Side-chain preferences of a nanobody against a Pseudomonas DUF6911 protein

The target is a DUF6911 family protein from Pseudomonas, or possibly one domain of it.

Target sequence: MTVRVCQKILLGAWRKICQGEKVMLIGGFILDPEQGRLQIPIVKSPTEEDVENTIRRYACYDGIIALSIVPEPDCGPRELKVHMDSQIFFLMLSHNLECGDIDVKTISNKCAGAEMVDILGDRYPARSMTKDLNFICSCFKEFLRDGNVSESSLIIS

Starting nanobody sequence: AVQLQASGGGFVQPGGSLRLSCAASGFTVSTSFMNWFRQAPGKEREFVSEIRARYGDTYYADSVKGRFTISRDNSKNTVYLQMNSLRAEDTATYYCAKLSFFLSVFDDYYYWGQGTQVTVSS

Here is the predicted structure of the unmutated complex.
């Protein structure tokens, strides 16, 4: 898949907040019918409780929640995010590669069928989806603790 | 492959109207976030309008509100931009784009079509 990258003006404050220090941030956006994208308040250096509260408060909306390492590491895991669409969750673990590319790992739901599901305007296999919010919270807490999510933790059987 | 073909540009007098079309292939318009952007010579590309996936909510830059209308025809997999009460400042190359949230919440990612020129002059 070829993806074109556009510079974002709205996130300049995010970059400035994280300058000079390596931390984790949790944030994202939800979609509002009247106002478009509404920012989820950024929490710097969140606790497990902060992560749990953010996910449970906003998961009923369409949008994205991300837990990011900032500034991003040269290589390795950098971000865990969940795309939320009609209470279906698509989880992505992003890794920076030495070549400058990004590698992505998703849920492997072995019980799901072969159909495609639309999530926030993109189509993905149903096997990459879950409706289990507790599973999502567990993955985010693991990323917070370890800076990664193990491949075995991404399997639903 | 995602492909977007914008058309319908041209020359028009101030106060006139024009309708742009964006034919899409490789994805479904009705379940996508579709945008129009424009770029005048020597200036940065700027947001014009968006029609959101599924619900079809619409959003506009302040400079075009009340004059431009974004719409879609799902049976033709096509997005439109109806531009009324055109002004000289609307002169630009107009681009159709599909928004994707694949890589990061902090950077928008777009698939771009070829642009179509709109020139408003007397």
């Amino acid at each position: 898949m070829t993806v074109r990258v556009c510079q974002k003006i709205l996130l300049g404050a995010w970059r400035k907040i994280c300058q000079g220090e390596k931390v984790m941030l949790i944030g994202g956006f939800i979609l509002d019918p009247e106002q478009g994208r509404l920012q989820i308040p950024i929490v710097k250096s969140p606790t497990e409780e902060d992560v749990e509260n953010t996910i449970r408060r906003y998961a009923c909306y369409d949008g994205i929640i991300a837990l990011s390492i900032v500034p991003e590491p040269d290589c390795g895991p950098r971000e865990l995010k969940v795309h939320m669409d009609s209470q279906i969750f698509f989880l992505m673990l992003s890794h920076n590669l030495e070549c400058g590319d990004i590698d992505v790992k998703t849920i492997s739901n072995k019980c799901a069928g072969a159909e495609m599901v639309d999530i926030l305007g993109d189509r993905y296999p149903a096997r990459s989806m879950t409706k289990d919010l507790n599973f999502i919270c567990s993955c985010f807490k693991e990323f917070l603790r370890d800076g990664n999510v193990s491949e075995s933790s991404l399997i639903i059987s | 492959a995602v492909q977007l073909q914008a058309s319908g540009g041209g020359f028009v007098q101030p106060g006139g109207s024009l309708r742009l079309s964006c034919a899409a292939s490789g994805f479904t318009v009705s379940t996508s976030f579709m945008n129009w952007f424009r770029q005048a010579p020597g200036k940065e590309r700027e947001f014009v309008s968006e029609i959101r996936a599924r619900y079809g909510d619409t959003y506009y830059a302040d400079s075009v509100k009340g004059r431009f209308t974004i719409s879609r025809d799902n049976s033709k997999n096509t997005v439109y931009l109806q531009m009324n009460s055109l002004r000289a400042e609307d002169t630009a190359t107009y681009y159709c784009a599909k928004l994707s949230f694949f890589l990061s919440v902090f950077d928008d990612y777009y698939y771009w079509g070829q642009g179509t020129q709109v020139t408003v002059s007397s």

Every structure and outcome here reflects a computed view of the interface rather than a laboratory measurement.

The first round applies S32K to CDR1 of the nanobody, where Ser32 only grazes the target's Gly121. The predicted effect is negative, so the starting design remains the template, the best design so far, on which each swap is made. The variant cannot be placed reliably; a long, charged side chain may fit poorly here.

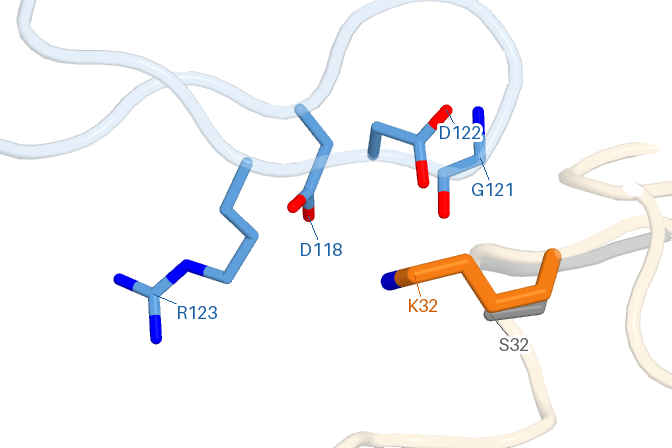
S32K laid onto the template's pose, with the old side chain gray, the new one orange, and target Asp118, Gly121, Asp122 and Arg123 blue. The close-ups each come from a single predicted structure, whose polar contacts are dashed; some don't hold up in repeat predictions, and the text doesn't count them.

In CDR2, D57Y replaces an aspartate that rests against Pro33 in a target loop. Computed binding goes up sharply, and the variant becomes the template. Tyr57 meets the same proline, so the gain probably lies in the quality of the contact: an aromatic face complements a proline ring better than a carboxylate does.

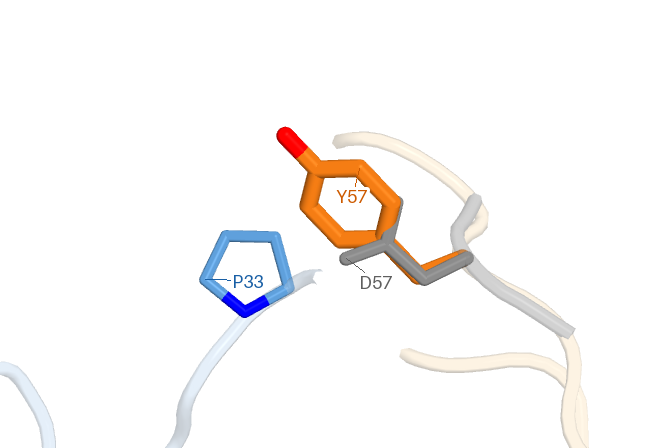
D57Y beside target Pro33.

The swap D107W alters a CDR3 aspartate with no consistent partner on the target. It is disfavored by the calculation and set aside. Trp107 reaches target Val5, but the binder's Val105 loses its contact with target Gly28, suggesting that the bulky ring disturbs the neighboring loop.

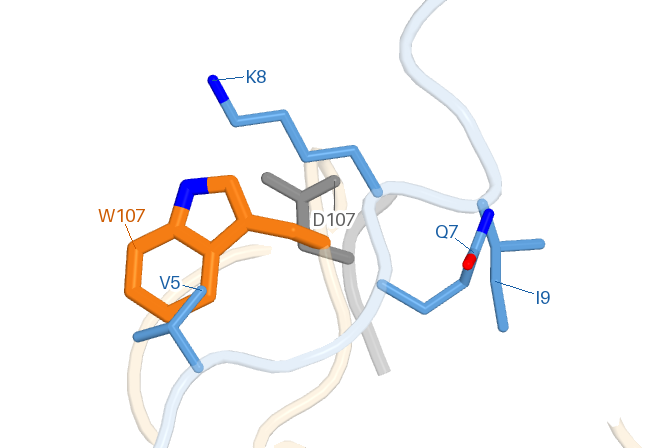
D107W with target Val5, Gln7, Lys8 and Ile9.

With Y57S, serine takes the place of the tyrosine lying on target Pro33. The predicted effect is strongly negative, and tyrosine stays. No dependable pose emerges, which is consistent with serine being too small to cover the proline.

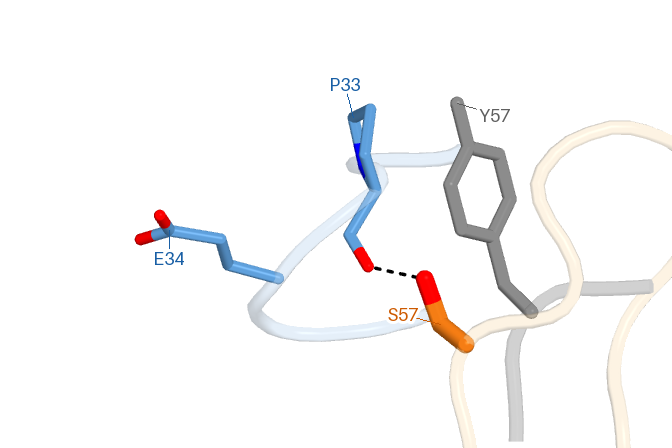
Y57S near target Pro33 and Glu34.

Next, V105L lengthens a CDR3 side chain nestled against the target strand residues Gly28, Phe29, Ile64 and Ala66. Computed binding is essentially unchanged, and the template keeps valine. Leu105 touches Gly28 and Ala66 but not Phe29 or Ile64, so this patch seems to tolerate a somewhat larger aliphatic group without rewarding it.

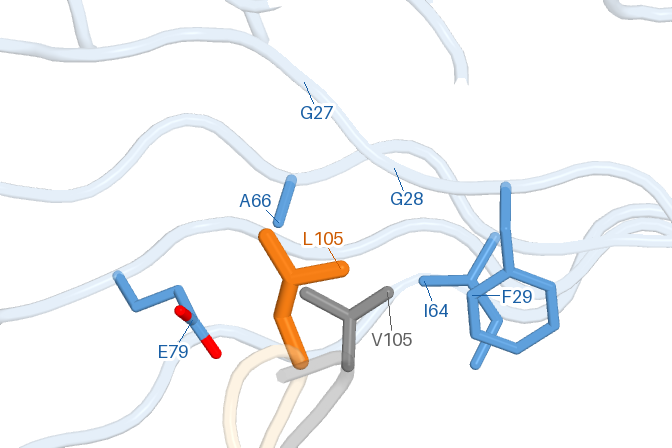
V105L among target Gly27, Gly28, Phe29, Ile64, Ala66 and Glu79.

The binder's Arg54, in CDR2, forms a salt bridge with target Asp85, and R54W exchanges it for tryptophan. This is computed to be highly unfavorable and is not kept. The variant has no trustworthy pose, but a likely cause is that a bulky neutral ring cannot pair with the acid.

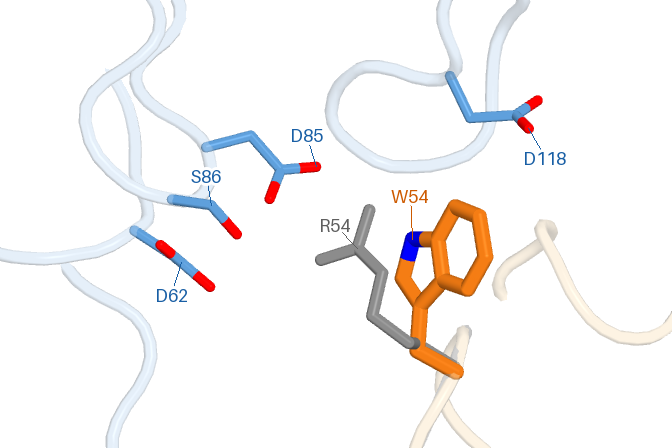
R54W laid onto the template's pose, with target Asp62, Asp85, Ser86 and Asp118.

One round combines S32F and F33M in CDR1. Ser32 brushes target Gly121, while Phe33 lies against target Leu31, Leu120 and Gly121. Computed binding goes down steeply, and both swaps are dropped. The complex cannot be modelled with confidence. Crowding at position 32 and loss of the ring at 33 are both plausible, and the round cannot separate them.

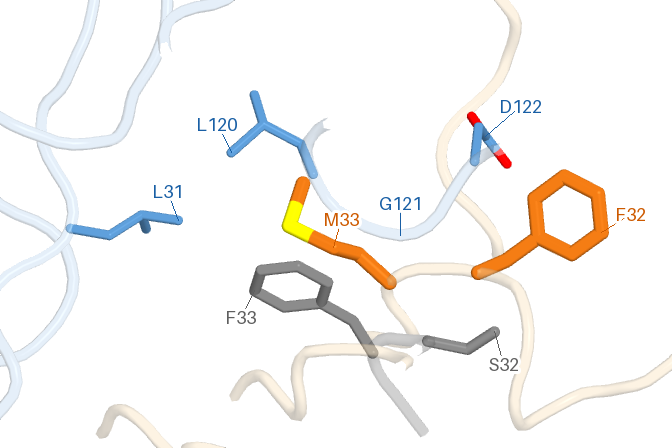
S32F and F33M with target Leu31, Leu120, Gly121 and Asp122.

The swap R54K puts lysine in place of the arginine paired with target Asp85. The calculation favors it, and it enters the template. Lys54 keeps the salt bridge and adds a hydrogen bond to target Ser86, although binder Val105 slips off target Ala66. Taken with the tryptophan result, this suggests that the site needs a positive charge and that lysine positions it better.

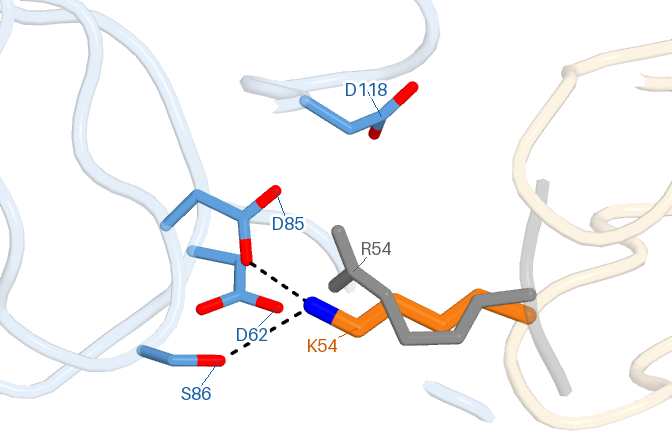
R54K with target Asp62, Asp85, Ser86 and Asp118.

In CDR3, F102W enlarges a ring that contacts target Val3, Met92 and Tyr124. The predicted effect is negative, so phenylalanine is retained. Trp102 keeps Met92 and makes a backbone hydrogen bond to target Lys81, while binder Val105 gains target Ile64 and Ala66. These additions apparently do not make up for losing Val3 and Tyr124.

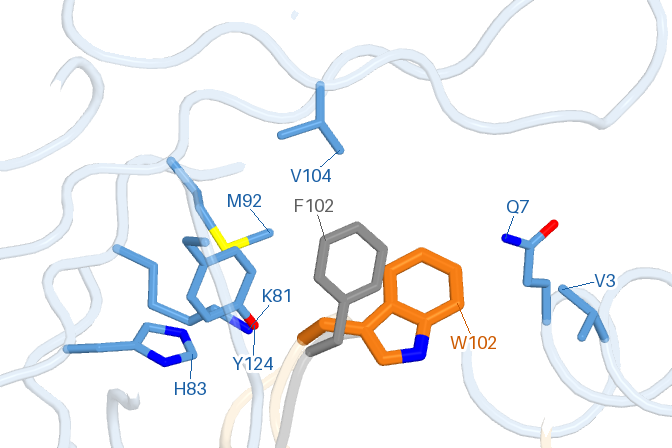
F102W among target residues including Val3, Lys81, Met92 and Tyr124.

The paired swaps Y57P and F102H change the tyrosine on target Pro33 and the phenylalanine on target Val3, Met92 and Tyr124. Together they are strongly disfavored by the calculation, and the template stands. No reliable placement is found. Proline may distort CDR2, and histidine may be too polar for its surroundings, but neither can be blamed alone.

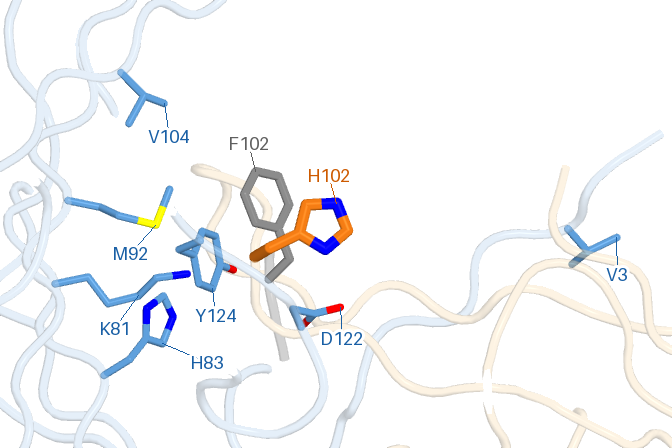
F102H among target residues including Val3, His83, Met92 and Tyr124.

The swap L103G removes a CDR3 side chain that only skims target Val5. Computed binding goes up, and glycine is carried forward. The pose shifts, and the Gly103 backbone hydrogen-bonds to target Lys81. Binder Ser104 now bonds to target Glu79, binder Val105 regains target Ala66, and binder Phe102 trades target Tyr124 for target Val104, while binder Arg52 loses its bond to the target's Gly36 backbone. Glycine's flexibility probably lets the loop settle along the target strand.

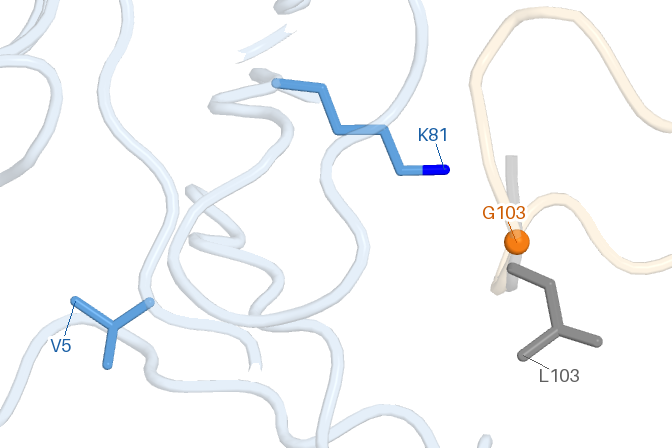
L103G with target Val5 and Lys81.

The following round joins Y57W, at the contact with target Pro33, to S104D, at the serine bonded to target Glu79. The combination is computed to be favorable, and both swaps pass into the template. Trp57 spreads across target Leu31, Asp32 and Pro33, and Asp104 forms a salt bridge with target Arg78 despite lying near the target's Glu72 and Glu79. Binder Tyr55 gains target Leu31 and Asp62, binder Arg52 recovers its bond to target Gly36, and binder Phe102 leaves target Val104. The broader ring, the new ion pair or both could account for the gain.

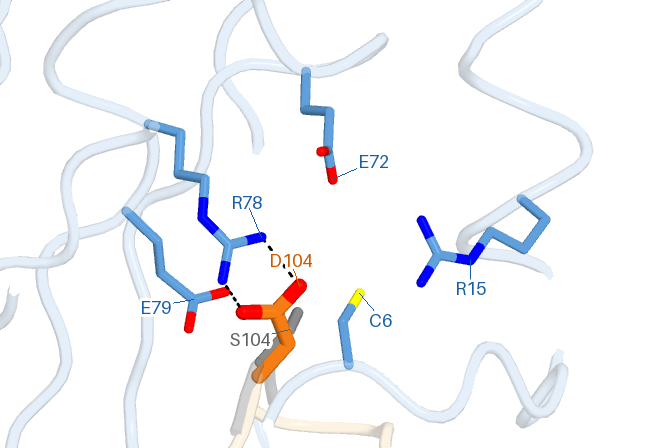
S104D with target Cys6, Arg15, Glu72, Arg78 and Glu79.

With G103Y, tyrosine replaces the glycine whose backbone bonds to target Lys81. Computed binding goes down, and glycine stays. Tyr103 makes only glancing contact with target Arg78 and Lys81, and binder Asp104 loses its salt bridge, although binder Lys54 and Phe102 gain contacts. As with leucine, a large side chain here seems to hinder the loop's fit.

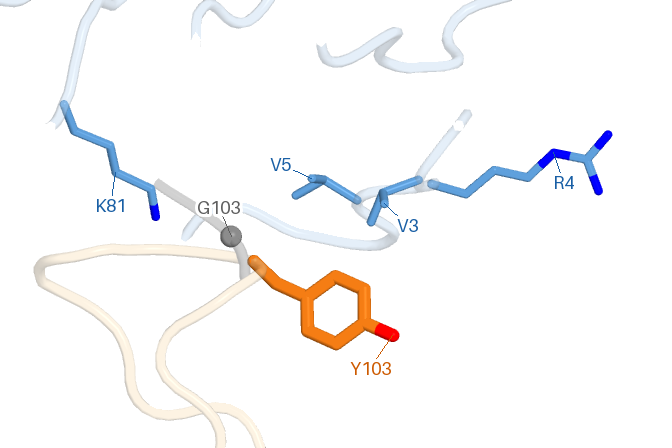
G103Y with target Val3, Arg4, Val5 and Lys81.

In CDR2, R52Y replaces an arginine that bonds to the backbone of target Gly36 and sits near the like charge of target Arg37. The predicted effect is neutral, leaving the template as it is. Tyr52 rests on target Leu31, while, among other shifts, binder Tyr55 loses its packing there and on target Asp62. Relief of repulsion may roughly cancel the lost contacts.

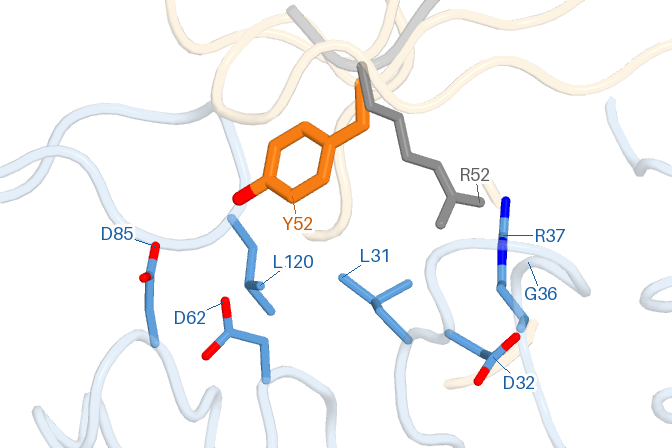
R52Y among target residues including Leu31, Gly36, Arg37 and Asp62.

The swap D107G trims an aspartate that now lightly touches target Cys6 and Arg15. It is computed to be unfavorable and is discarded. Gly107 scarcely reaches target Leu10, and binder Phe106 loses target Gly28. Since tryptophan also cost a neighbor its contact with Gly28, aspartate may help to shape the loop.

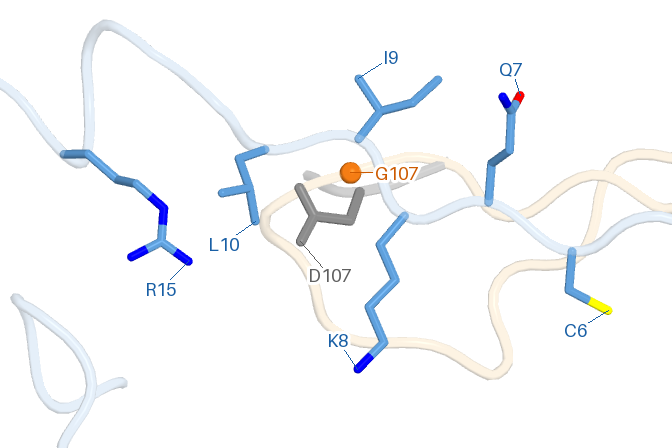
D107G among target residues including Cys6, Leu10 and Arg15.

Arginine is tried in W57R, where tryptophan covers target Leu31, Asp32 and Pro33. The calculation disfavors it heavily, and tryptophan remains. The pose is too uncertain to read, but the result fits a need for an aromatic face, which length and positive charge do not supply.

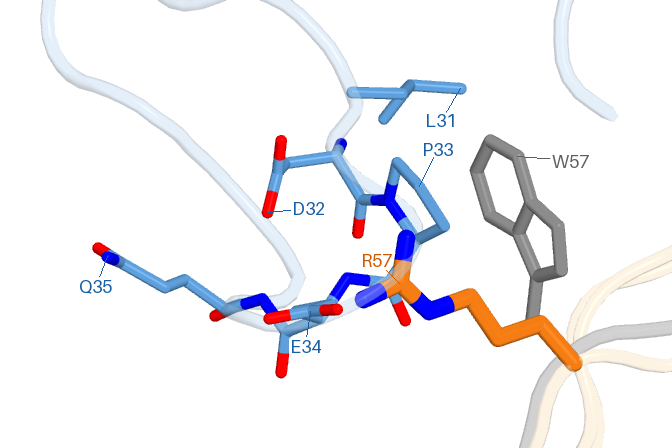
W57R laid onto the template's pose, with target Leu31 through Gln35.

In CDR1, T31E changes a threonine that both touches and hydrogen-bonds to target Asp118. The predicted effect is negative, and threonine is kept. Glu31 still touches Asp118, but the hydrogen bond gives way to two adjacent negative charges, which probably repel.

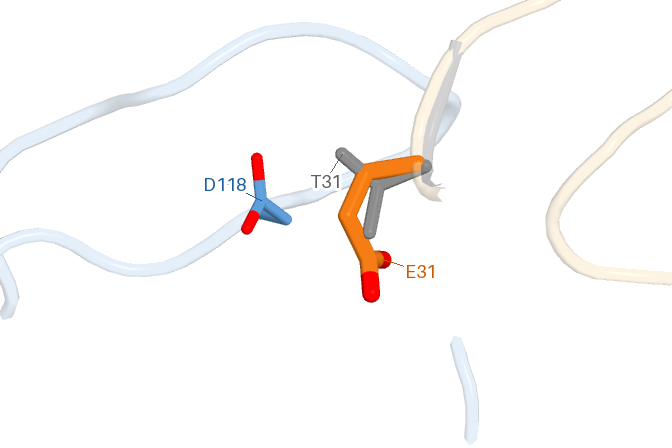
T31E beside target Asp118.

The swap V105Y replaces a valine that now contacts target Trp14, Phe29, Ile64 and Ala66 and bonds through its backbone to target Glu79. Computed binding goes down by a wide margin, so valine stays. Tyr105 lies on target Gly27, Gly28 and Ala66, giving up the other partners, and binder Phe106 loses Gly28. The ring is probably too large for a site that tolerated leucine.

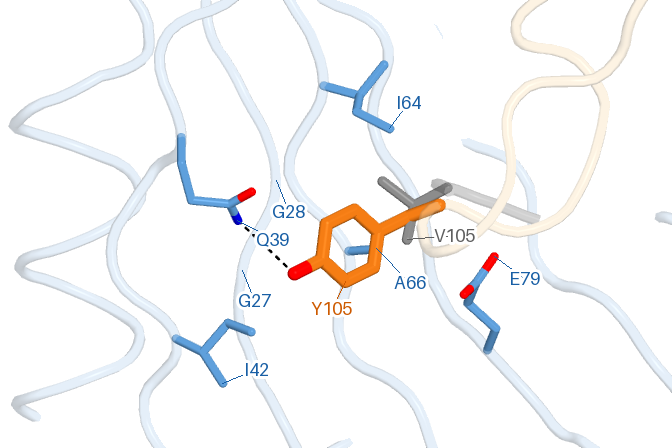
V105Y among target residues including Gly27, Gly28, Ile64, Ala66 and Glu79.

The best design overall carries R54K, D57W, L103G and S104D relative to the start. Its computed binding is far better, and its interface is predicted with confidence.

Final nanobody sequence: AVQLQASGGGFVQPGGSLRLSCAASGFTVSTSFMNWFRQAPGKEREFVSEIRAKYGWTYYADSVKGRFTISRDNSKNTVYLQMNSLRAEDTATYYCAKLSFFGDVFDDYYYWGQGTQVTVSS

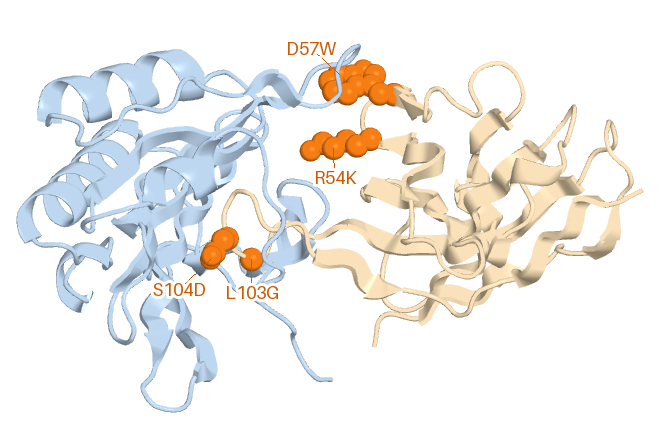
The final complex, with the target pale blue, the binder pale orange and side chains that differ from the start as orange spheres.

The predictions favor a binder whose CDR2 offers an aromatic ring at position 57 for target Pro33 and a positive charge at 54, preferably lysine, for target Asp85. In CDR3 they favor phenylalanine at 102, glycine at 103, valine or leucine at 105 for the hydrophobic strand surface, and aspartate at 107. Aspartate at 104 pairs with target Arg78, although its own contribution is not isolated. In CDR1, threonine at 31 supplies a hydrogen bond to target Asp118.

The modelled interface also rests on hydrophobic packing by binder Phe33, Phe101 and Phe106, and on salt bridges from binder Lys98 and Asp108 to target Asp122 and Arg37, respectively, though none of these is varied alone. The calculations argue against an acid at binder position 31, large side chains at 32 and 103, tryptophan at 54, 102 or 107, a non-aromatic residue at 57, and tyrosine at 105.